# Designing an antibody Fv against a Xanthobacter protein

The target is a carboxymuconolactone decarboxylase family protein from Xanthobacter.

Target sequence: MGKAVSRSDPFNAPIQKMLAEHIWEDVWSRSELSPKLRSIVVIAFLIALDKPEELALHLRAALGNGCSVEELREVMIQAIAYCGAPTALAAIRVSNSVLRSEIVAMREQG

Starting Fv, with its heavy (H:) and light (L:) chains each numbered sequentially: VH: QVQLVQSGAEVKKPGSSVKVSCKASGGSIKSANLVFSWVRQAPGQGLEWMGGINANDGKTNYAQKFQGRVTITADESTSTAYMELSSLRSEDTAVYYCARLRPLFYMAVWGQGTTVTVSS VL: DIQMTQSPSSVSTSVGDRVTITCRASQDIHMFLAWYQQKPGKAPKLLIYDANKLQSGVPSRFSGSGSGTDFTLTISTLQPEDFATYYCQQNFNFIYTFGGGTKVDIK

The two are predicted to dock like this:
Amino acid sequence: MGKAVSRSDPFNAPIQKMLAEHIWEDVWSRSELSPKLRSIVVIAFLIALDKPEELALHLRAALGNGCSVEELREVMIQAIAYCGAPTALAAIRVSNSVLRSEIVAMREQG
Amino acid sequence: QVQLVQSGAEVKKPGSSVKVSCKASGGSIKSANLVFSWVRQAPGQGLEWMGGINANDGKTNYAQKFQGRVTITADESTSTAYMELSSLRSEDTAVYYCARLRPLFYMAVWGQGTTVTVSS
Amino acid sequence: DIQMTQSPSSVSTSVGDRVTITCRASQDIHMFLAWYQQKPGKAPKLLIYDANKLQSGVPSRFSGSGSGTDFTLTISTLQPEDFATYYCQQNFNFIYTFGGGTKVDIK
């Protein structure tokens, strides 16, 4: 884990603005799916597309949107069947890193 | 766009309580946009996170410093969050801000602030 | 609670200078860091989210970098409107801790 390169440079700044202003506000404001369900959907896409940086962000966001760590485990299990084991294991490694405290708490409860 | 409008300034005596409101209005308001935080700033000091609420499920989190003294609530029907701070002391004199969090939980929209003065 | 240590606490500088502000987290917070600007008498304004992503309407002279425990906000060519206090804030857990702030003043 090294230091990330800034995405605020002149090439990236207008793109980040478009994404933040229009996609986040337009999609996430829609009420037909709850924020919890939208988090599960986006996590499934990020697993299938093998996008670990964005997956890490959305795993934490999913907890804030009401997903349990047990529910996120079930998404990973389902990914084995539909995305293949190597893709699912990559996502599981991201989960082990960004959800470490919650995973430890599960073991202490069990 | 969405705006946060807070209740007016308050002058309180030590030992009393204060309840500040924060109403989300304007733009397209959805349940996903009802995650609120409260942040205070004493004169000449930095920002201090107090707590927050996800109005969708009523879940609250509080900073350890304020646990037991702060109560944060929300009314989904009016898109309004409330913060109540009890057992006021002079060091609670501050500007109190509310902020609305986007799905990745950063504070994109802030209220104008509510000045609370605690004096005898 | 995750502690956020910001340095320097203040800097005196001139228009046109490059300004670097650092923030250190007491534990690994991955990319879950935001930067805010606050001018006197006003509410804070979001500048950077997810460590390095520029909020809409923020000039490109602002940039963020870092991950894990060490983060940097850079103003490449300071403008008169950039004199303000800057705060980092972690959003890794549900206790959203701020750094102590860095005041950027005119020299």

Every structure and binding outcome discussed here is a computational prediction, not a measurement.

## Round 1: L:Phe92Ser

L:Phe92Ser, in CDR-L3, is predicted to be severely damaging. In the starting design, the phenylalanine rests against target Arg60 while its backbone hydrogen-bonds to the same residue. With serine, the binder cannot be placed reliably on the target, so there are no new contacts to interpret. A small polar side chain is probably a poor substitute for the broad surface that a ring offers arginine. The starting design remains the parent sequence, the best so far and the basis for the next change.

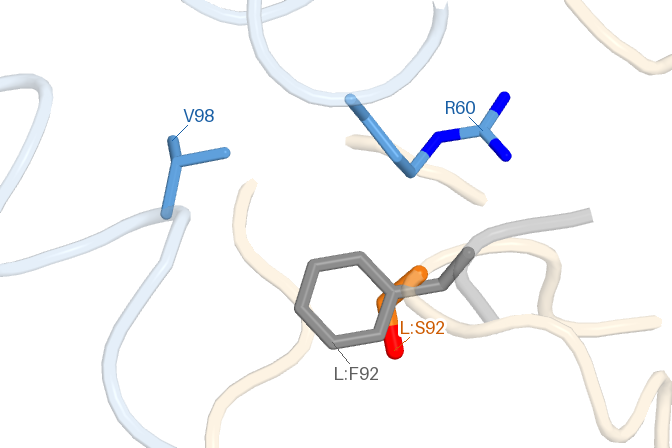
L:Phe92Ser, with the old side chain in gray, the new one in orange, and target Arg60 and Val98 in blue. Throughout, dashed lines are the polar contacts of just the one model drawn; the text counts only contacts that most of the models share.

## Round 2: L:Ser56Glu

In CDR-L2, L:Ser56Glu is predicted to be tolerated, with no clear gain. Serine only grazes target Lys17 and Glu21. The longer glutamate lies against both, forming a salt bridge with Lys17 but also bringing its negative charge close to Glu21. The attraction and repulsion may roughly cancel, and the change is not kept.

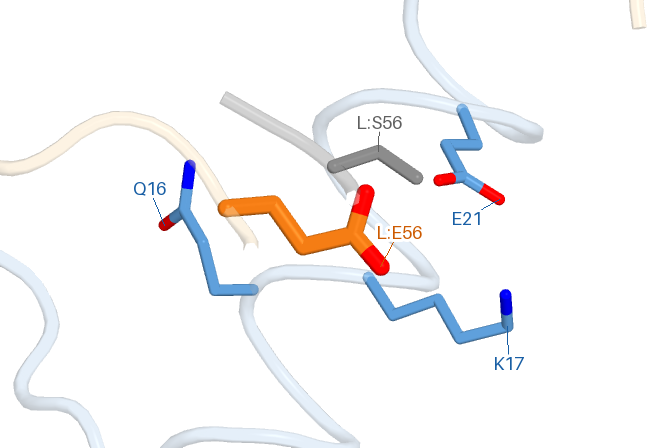
L:Ser56Glu beside target Gln16, Lys17 and Glu21.

## Round 3: H:Phe105Thr/L:Phe92Leu

Together, H:Phe105Thr/L:Phe92Leu are predicted to be damaging. H:Phe105, in CDR-H3, covers target Ala61 and Gly64, whereas threonine hardly reaches Ala61. L:Leu92 retains both the packing and the backbone hydrogen bond with target Arg60. Elsewhere, H:Arg100 loses its salt bridge to target Glu25, and L:His30 trades its hydrogen bond to target Ser97 for simple packing.

Both changes replace a ring with something smaller, and this round cannot divide the cost between them. Neither is kept.

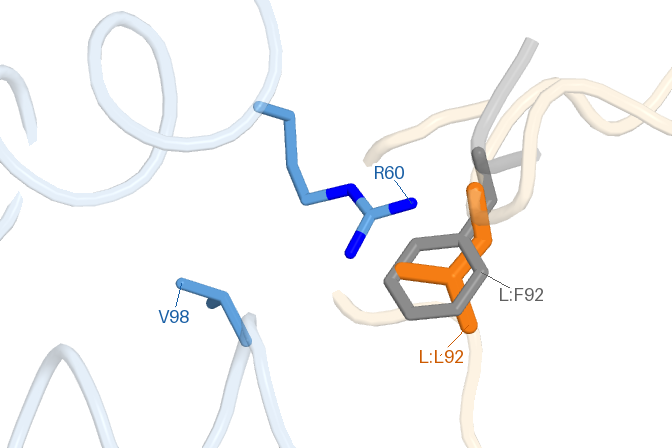
The L:Phe92Leu change with target Arg60 and Val98.

## Round 4: L:Asp50Tyr

The CDR-L2 change L:Asp50Tyr is predicted to be advantageous. Aspartate sits against target Leu57, pairing a charge with a hydrocarbon side chain. Tyrosine keeps that contact and adds hydrogen bonds to the backbone of target Glu53 and Leu57. Its ring plausibly suits the leucine better, while its hydroxyl can satisfy polar main-chain groups. The design improves even though H:Asn54 loses its hydrogen bond to the backbone of target Gly64, and L:Tyr50 enters the parent sequence.

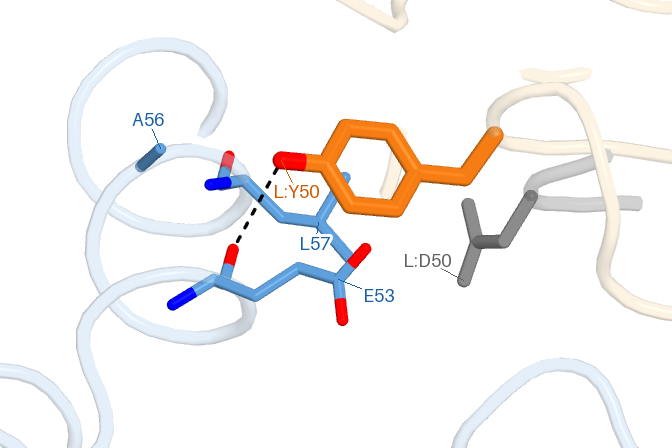
L:Asp50Tyr among target Glu53, Ala56 and Leu57.

## Round 5: H:Leu104Asp

H:Leu104Asp, in CDR-H3, is predicted to be advantageous. Leucine touches target Trp24, Leu57 and His58, and aspartate keeps only the Trp24 contact. Next door, the backbone of H:Pro103 gains a hydrogen bond to target Asn65.

Giving up hydrophobic contact would usually be a cost, so the side chain's own contacts do not explain the gain. One possibility is that aspartate lets the loop settle where its backbone can reach Asn65. The change is carried forward.

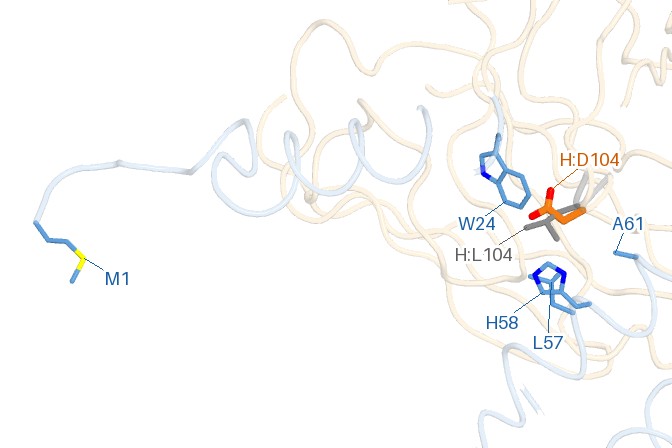
H:Leu104Asp with nearby target residues, including Trp24, Leu57, His58 and Ala61.

## Round 6: H:Pro103Phe

H:Pro103Phe is predicted to be tolerated, leaving the design level with the parent sequence. This CDR-H3 proline nestles against target Trp24 and Trp28. Phenylalanine contacts both and extends to target His58, but the backbone hydrogen bond to target Asn65 disappears, as does the contact between H:Asp104 and Trp24. The extra surface appears only to offset these losses, and proline stays.

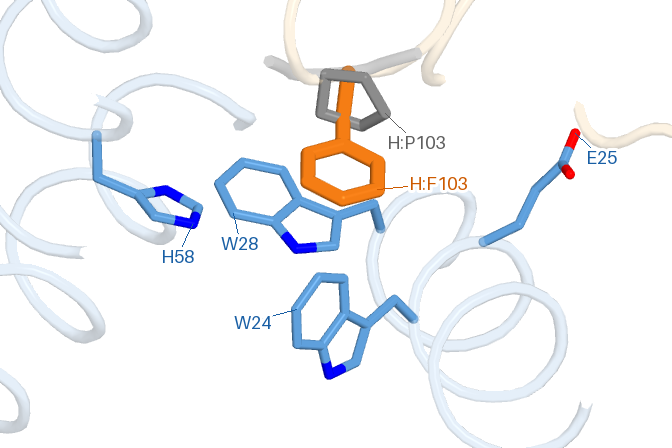
H:Pro103Phe near target Trp24, Glu25, Trp28 and His58.

## Round 7: L:Phe32Leu

In CDR-L1, L:Phe32Leu is predicted to be strongly damaging. The phenylalanine spans target Leu57, Arg60 and Val98, while leucine reaches only Arg60. A new main-chain hydrogen bond between H:Ala32 and target Ser29 does not make up the difference. Hydrophobicity alone seems insufficient here, since bridging these residues probably takes the length and flat face of the ring. The parent sequence keeps phenylalanine.

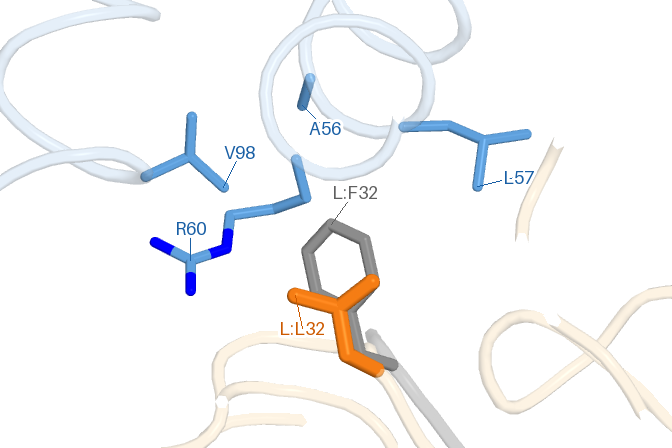
L:Phe32Leu facing target Ala56, Leu57, Arg60 and Val98.

## Round 8: H:Pro103Phe/L:Asn93Thr

The combination H:Pro103Phe/L:Asn93Thr is predicted to be tolerated, without improving the design. H:Phe103 again adds target His58 to its tryptophan contacts and gives up the bond to target Asn65. Target Trp24 loses contact with H:Asp104 and gains contact with L:Tyr49. In CDR-L3, threonine merely brushes target Arg60, as asparagine does. The resemblance to round 6 suggests that L:Asn93Thr has little effect in this setting. The pair is set aside.

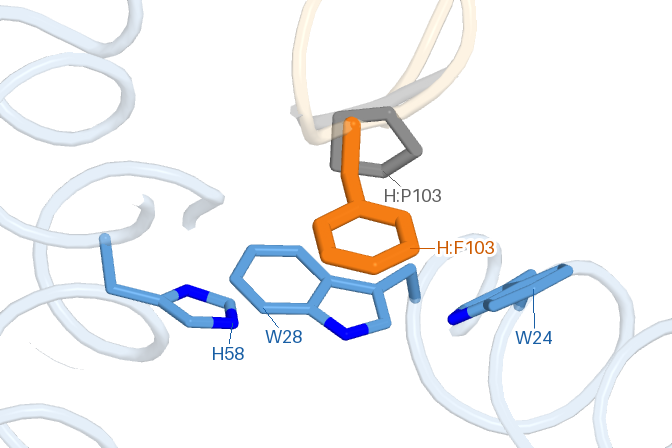
The H:Pro103Phe change with target Trp24, Trp28 and His58.

## Round 9: H:Asn33Asp

H:Asn33Asp, in CDR-H1, is predicted to be tolerated but brings no benefit. Asparagine makes only glancing contact with target Trp24, Trp28, Ser29 and Pro35. Aspartate, similar in shape, settles against Ser29 but finds no salt-bridge partner for its charge, which may be why little changes. Asparagine is retained.

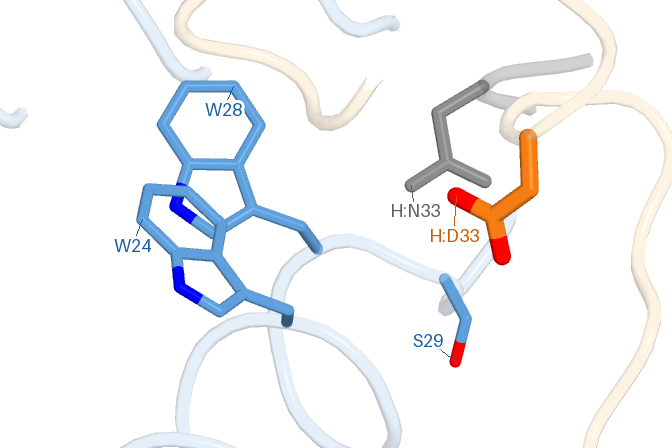
H:Asn33Asp next to target Trp24, Trp28 and Ser29.

## Round 10: L:Ser56Asn

The change L:Ser56Asn is predicted to be tolerated, with an essentially neutral effect. In the current parent sequence, serine lies just within reach of target Gln16, Lys17 and Ala20, and asparagine makes firmer contact with Lys17. As with glutamate in round 2, a closer approach yields no advantage, suggesting that this edge of the interface contributes little. Serine stays.

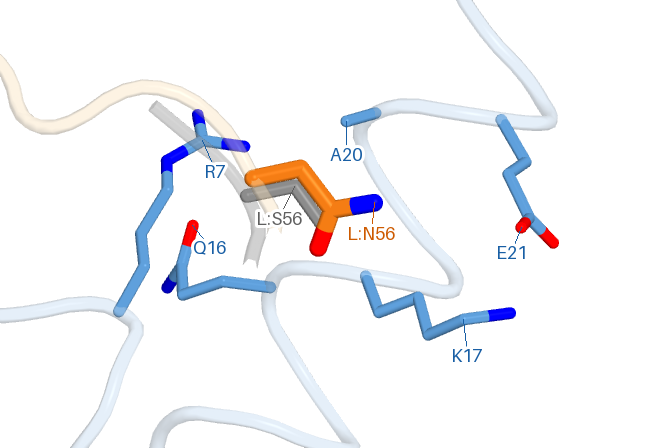
L:Ser56Asn with target Arg7, Gln16, Lys17, Ala20 and Glu21.

## Round 11: L:Asn52Lys/L:Asn93Thr

As a pair, L:Asn52Lys/L:Asn93Thr are predicted to be advantageous. L:Asn52, in CDR-L2, scarcely meets target Glu53, whereas the longer, positively charged lysine forms a salt bridge with it. L:Thr93 remains at the fringe of target Arg60, and L:His30 loses its packing against target Ser97.

The salt bridge is a plausible explanation, given how little threonine seems to do in round 8. Lysine is not tested alone, however, so the gain belongs to the pair. Both changes join the parent sequence.

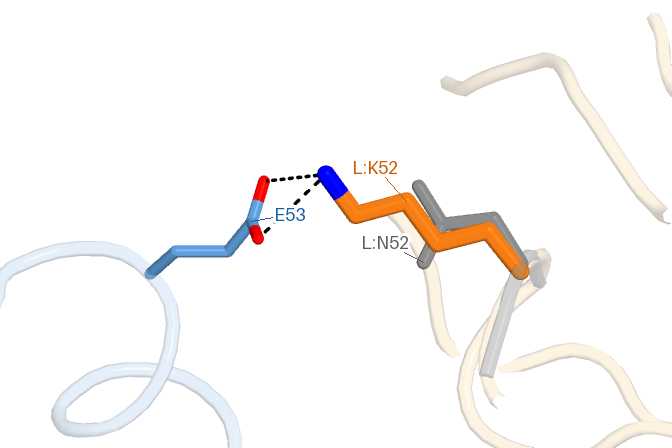
The L:Asn52Lys change beside target Glu53.

## Round 12: H:Phe105Leu/L:Tyr50Arg

H:Phe105Leu/L:Tyr50Arg is predicted to be severely damaging. H:Leu105 still covers target Ala61 and Gly64 but no longer reaches Asn65. L:Arg50 stays against target Leu57 and forms a salt bridge with target Glu54, but lacks tyrosine's hydrogen bonds to the target backbone and its packing against Glu53.

The losses spread: Glu53 also parts from L:Met31 and L:Lys52, and H:Asn33 loses a hydrogen bond to the backbone of target Trp28. The two changes cannot be judged separately, but together they show that a new salt bridge can accompany a much poorer design. Both are discarded.

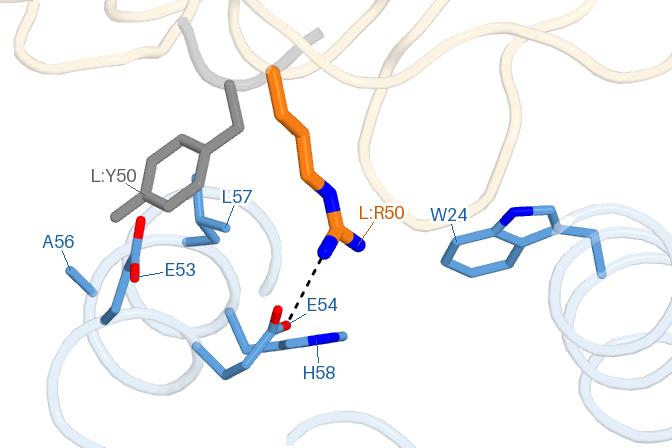
The L:Tyr50Arg change among target residues including Glu53, Glu54, Leu57 and His58.

## Round 13: L:Phe92Leu

On its own, L:Phe92Leu is predicted to be damaging. The backbone hydrogen bond to target Arg60 survives, but the packing against that arginine is lost, and L:Tyr50 no longer bonds to the backbone of target Leu57. Leucine may therefore account for some of the cost in round 3. It appears to be a partial stand-in for the ring, less harmful than serine is in round 1, although the parent sequences differ. Phenylalanine remains.

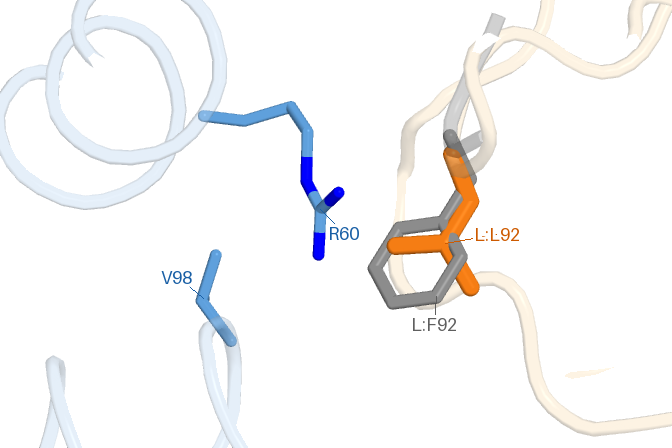
L:Phe92Leu alongside target Arg60 and Val98.

## Round 14: L:Tyr50Asp

L:Tyr50Asp, a return to the starting residue, is predicted to be damaging. Aspartate touches target Leu57 but makes none of tyrosine's hydrogen bonds to the target backbone. Target Glu53 loses its packing with this position and with L:Met31, along with its salt bridge to L:Lys52. The same neighbors let go in round 12, which suggests that tyrosine helps organize the contacts around Glu53. It stays in the parent sequence.

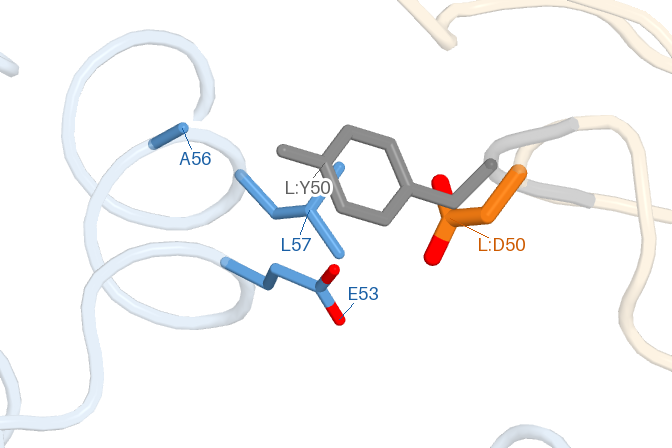
L:Tyr50Asp with target Glu53, Ala56 and Leu57.

## Round 15: L:Thr93Trp

The CDR-L3 change L:Thr93Trp is predicted to be damaging. Where threonine only skims target Arg60, tryptophan leans on target Ser101. Further packing appears between L:Ser56 and target Glu21, L:Phe92 and target Val98, and L:Phe94 and Arg60. These added contacts do not explain the poorer result, though the bulky indole might strain the loop. Threonine is kept.

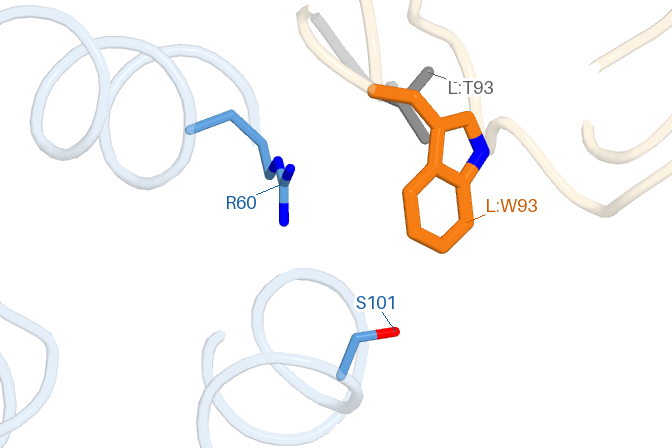
L:Thr93Trp near target Arg60 and Ser101.

## Round 16: H:Asn33Gly/L:Phe92Pro

In combination, H:Asn33Gly/L:Phe92Pro are predicted to be strongly damaging. H:Asn33 hydrogen-bonds to the backbone of target Trp28, while glycine holds no lasting contact. L:Pro92 loses both the packing and the backbone hydrogen bond with target Arg60, and L:His30 loses a hydrogen bond to target Ser97. New contacts from L:Pro59 to target Val5 and from L:Phe94 to Arg60 do not compensate.

The result fits the earlier costs of replacing L:Phe92, but glycine loosens a backbone and proline constrains one, so either could contribute. The parent sequence is unchanged.

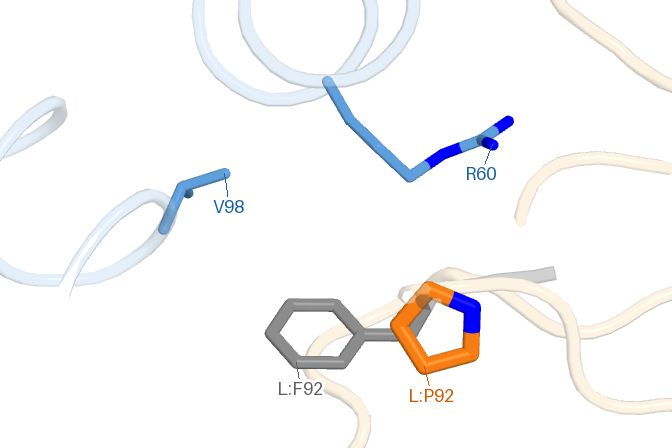
The L:Phe92Pro change with target Arg60 and Val98.

## Round 17: L:Lys52Arg

L:Lys52Arg is predicted to be tolerated, performing about as well as the parent sequence. Arginine preserves the salt bridge with target Glu53, suggesting that either long, positive side chain serves. In the other chain, H:Ser28 gains packing and a hydrogen bond to the backbone of target Glu25, and H:Ser31 meets target Ser29, with no net benefit. Lysine stays.

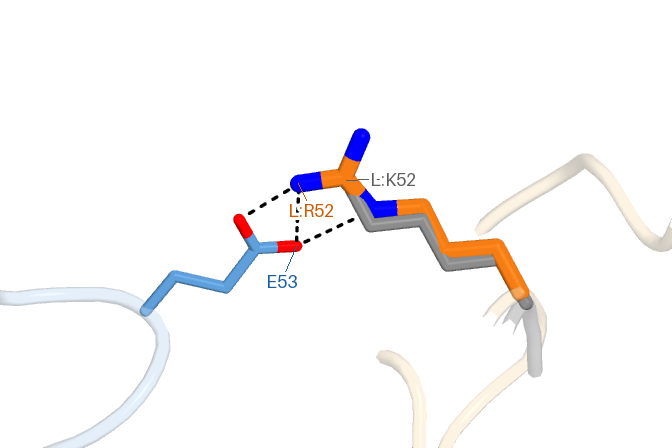
L:Lys52Arg next to target Glu53.

## Round 18: L:Phe94Trp

In CDR-L3, L:Phe94Trp is predicted to be tolerated, with neither gain nor loss. Phenylalanine lies over target Leu63 and Gly64, and tryptophan covers the same patch while extending to target Arg60. The smaller ring seems to supply the useful contact already, and the change is not adopted.

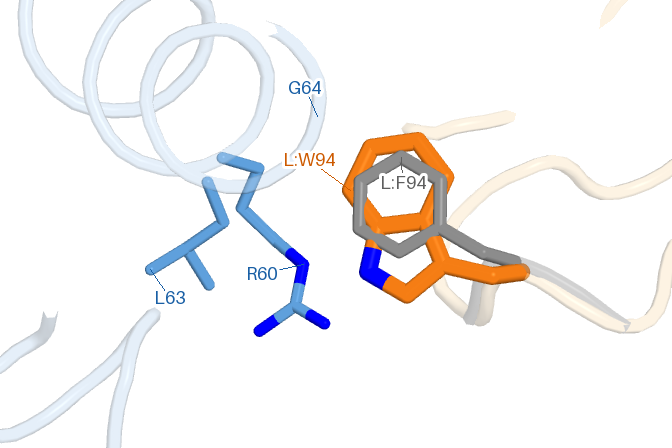
L:Phe94Trp with target Arg60, Leu63 and Gly64.

## The resulting design

The best design is the parent sequence established in round 11, carrying H:Leu104Asp/L:Asp50Tyr/L:Asn52Lys/L:Asn93Thr. It is predicted to be far better than the starting Fv, and its interface is modelled with confidence.

Final sequence: VH: QVQLVQSGAEVKKPGSSVKVSCKASGGSIKSANLVFSWVRQAPGQGLEWMGGINANDGKTNYAQKFQGRVTITADESTSTAYMELSSLRSEDTAVYYCARLRPDFYMAVWGQGTTVTVSS VL: DIQMTQSPSSVSTSVGDRVTITCRASQDIHMFLAWYQQKPGKAPKLLIYYAKKLQSGVPSRFSGSGSGTDFTLTISTLQPEDFATYYCQQNFTFIYTFGGGTKVDIK

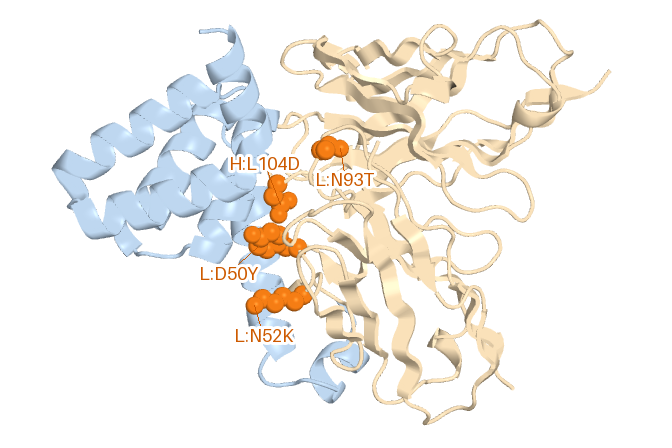
The whole final complex, with the target in pale blue, the binder in pale orange, and side chains that differ from the start as orange spheres.

## What this target wants from a binder

The predictions favor aromatic side chains along the target helix running from Glu53 to Asn65. The clearest cases are L:Phe32 across target Leu57, Arg60 and Val98, L:Phe92 against Arg60, and L:Tyr50, which combines packing with hydrogen bonds to the target backbone. Either L:Phe94 or L:Trp94 can cover target Leu63 and Gly64.

Beside these rings, the models favor positive charge facing target Glu53 and Glu54. L:Lys52, introduced with L:Thr93 and replaceable by arginine, pairs with the first, and the unvaried L:Lys53 pairs with the second.

In CDR-H3, the favored arrangement places H:Pro103 against target Trp24 and Trp28, where phenylalanine does about as well, followed by H:Asp104 in preference to leucine. H:Phe105 covers target Ala61, Gly64 and Asn65 and is prudent to keep, though its replacements are tested only alongside other changes.

The predictions argue against shrinking L:Phe32 or L:Phe92, even to leucine, exchanging L:Tyr50 for aspartate, or putting tryptophan in place of L:Thr93. They show little reward for extra contact at L:Ser56 or H:Asn33, and favor keeping the central rings and their neighboring polar contacts intact.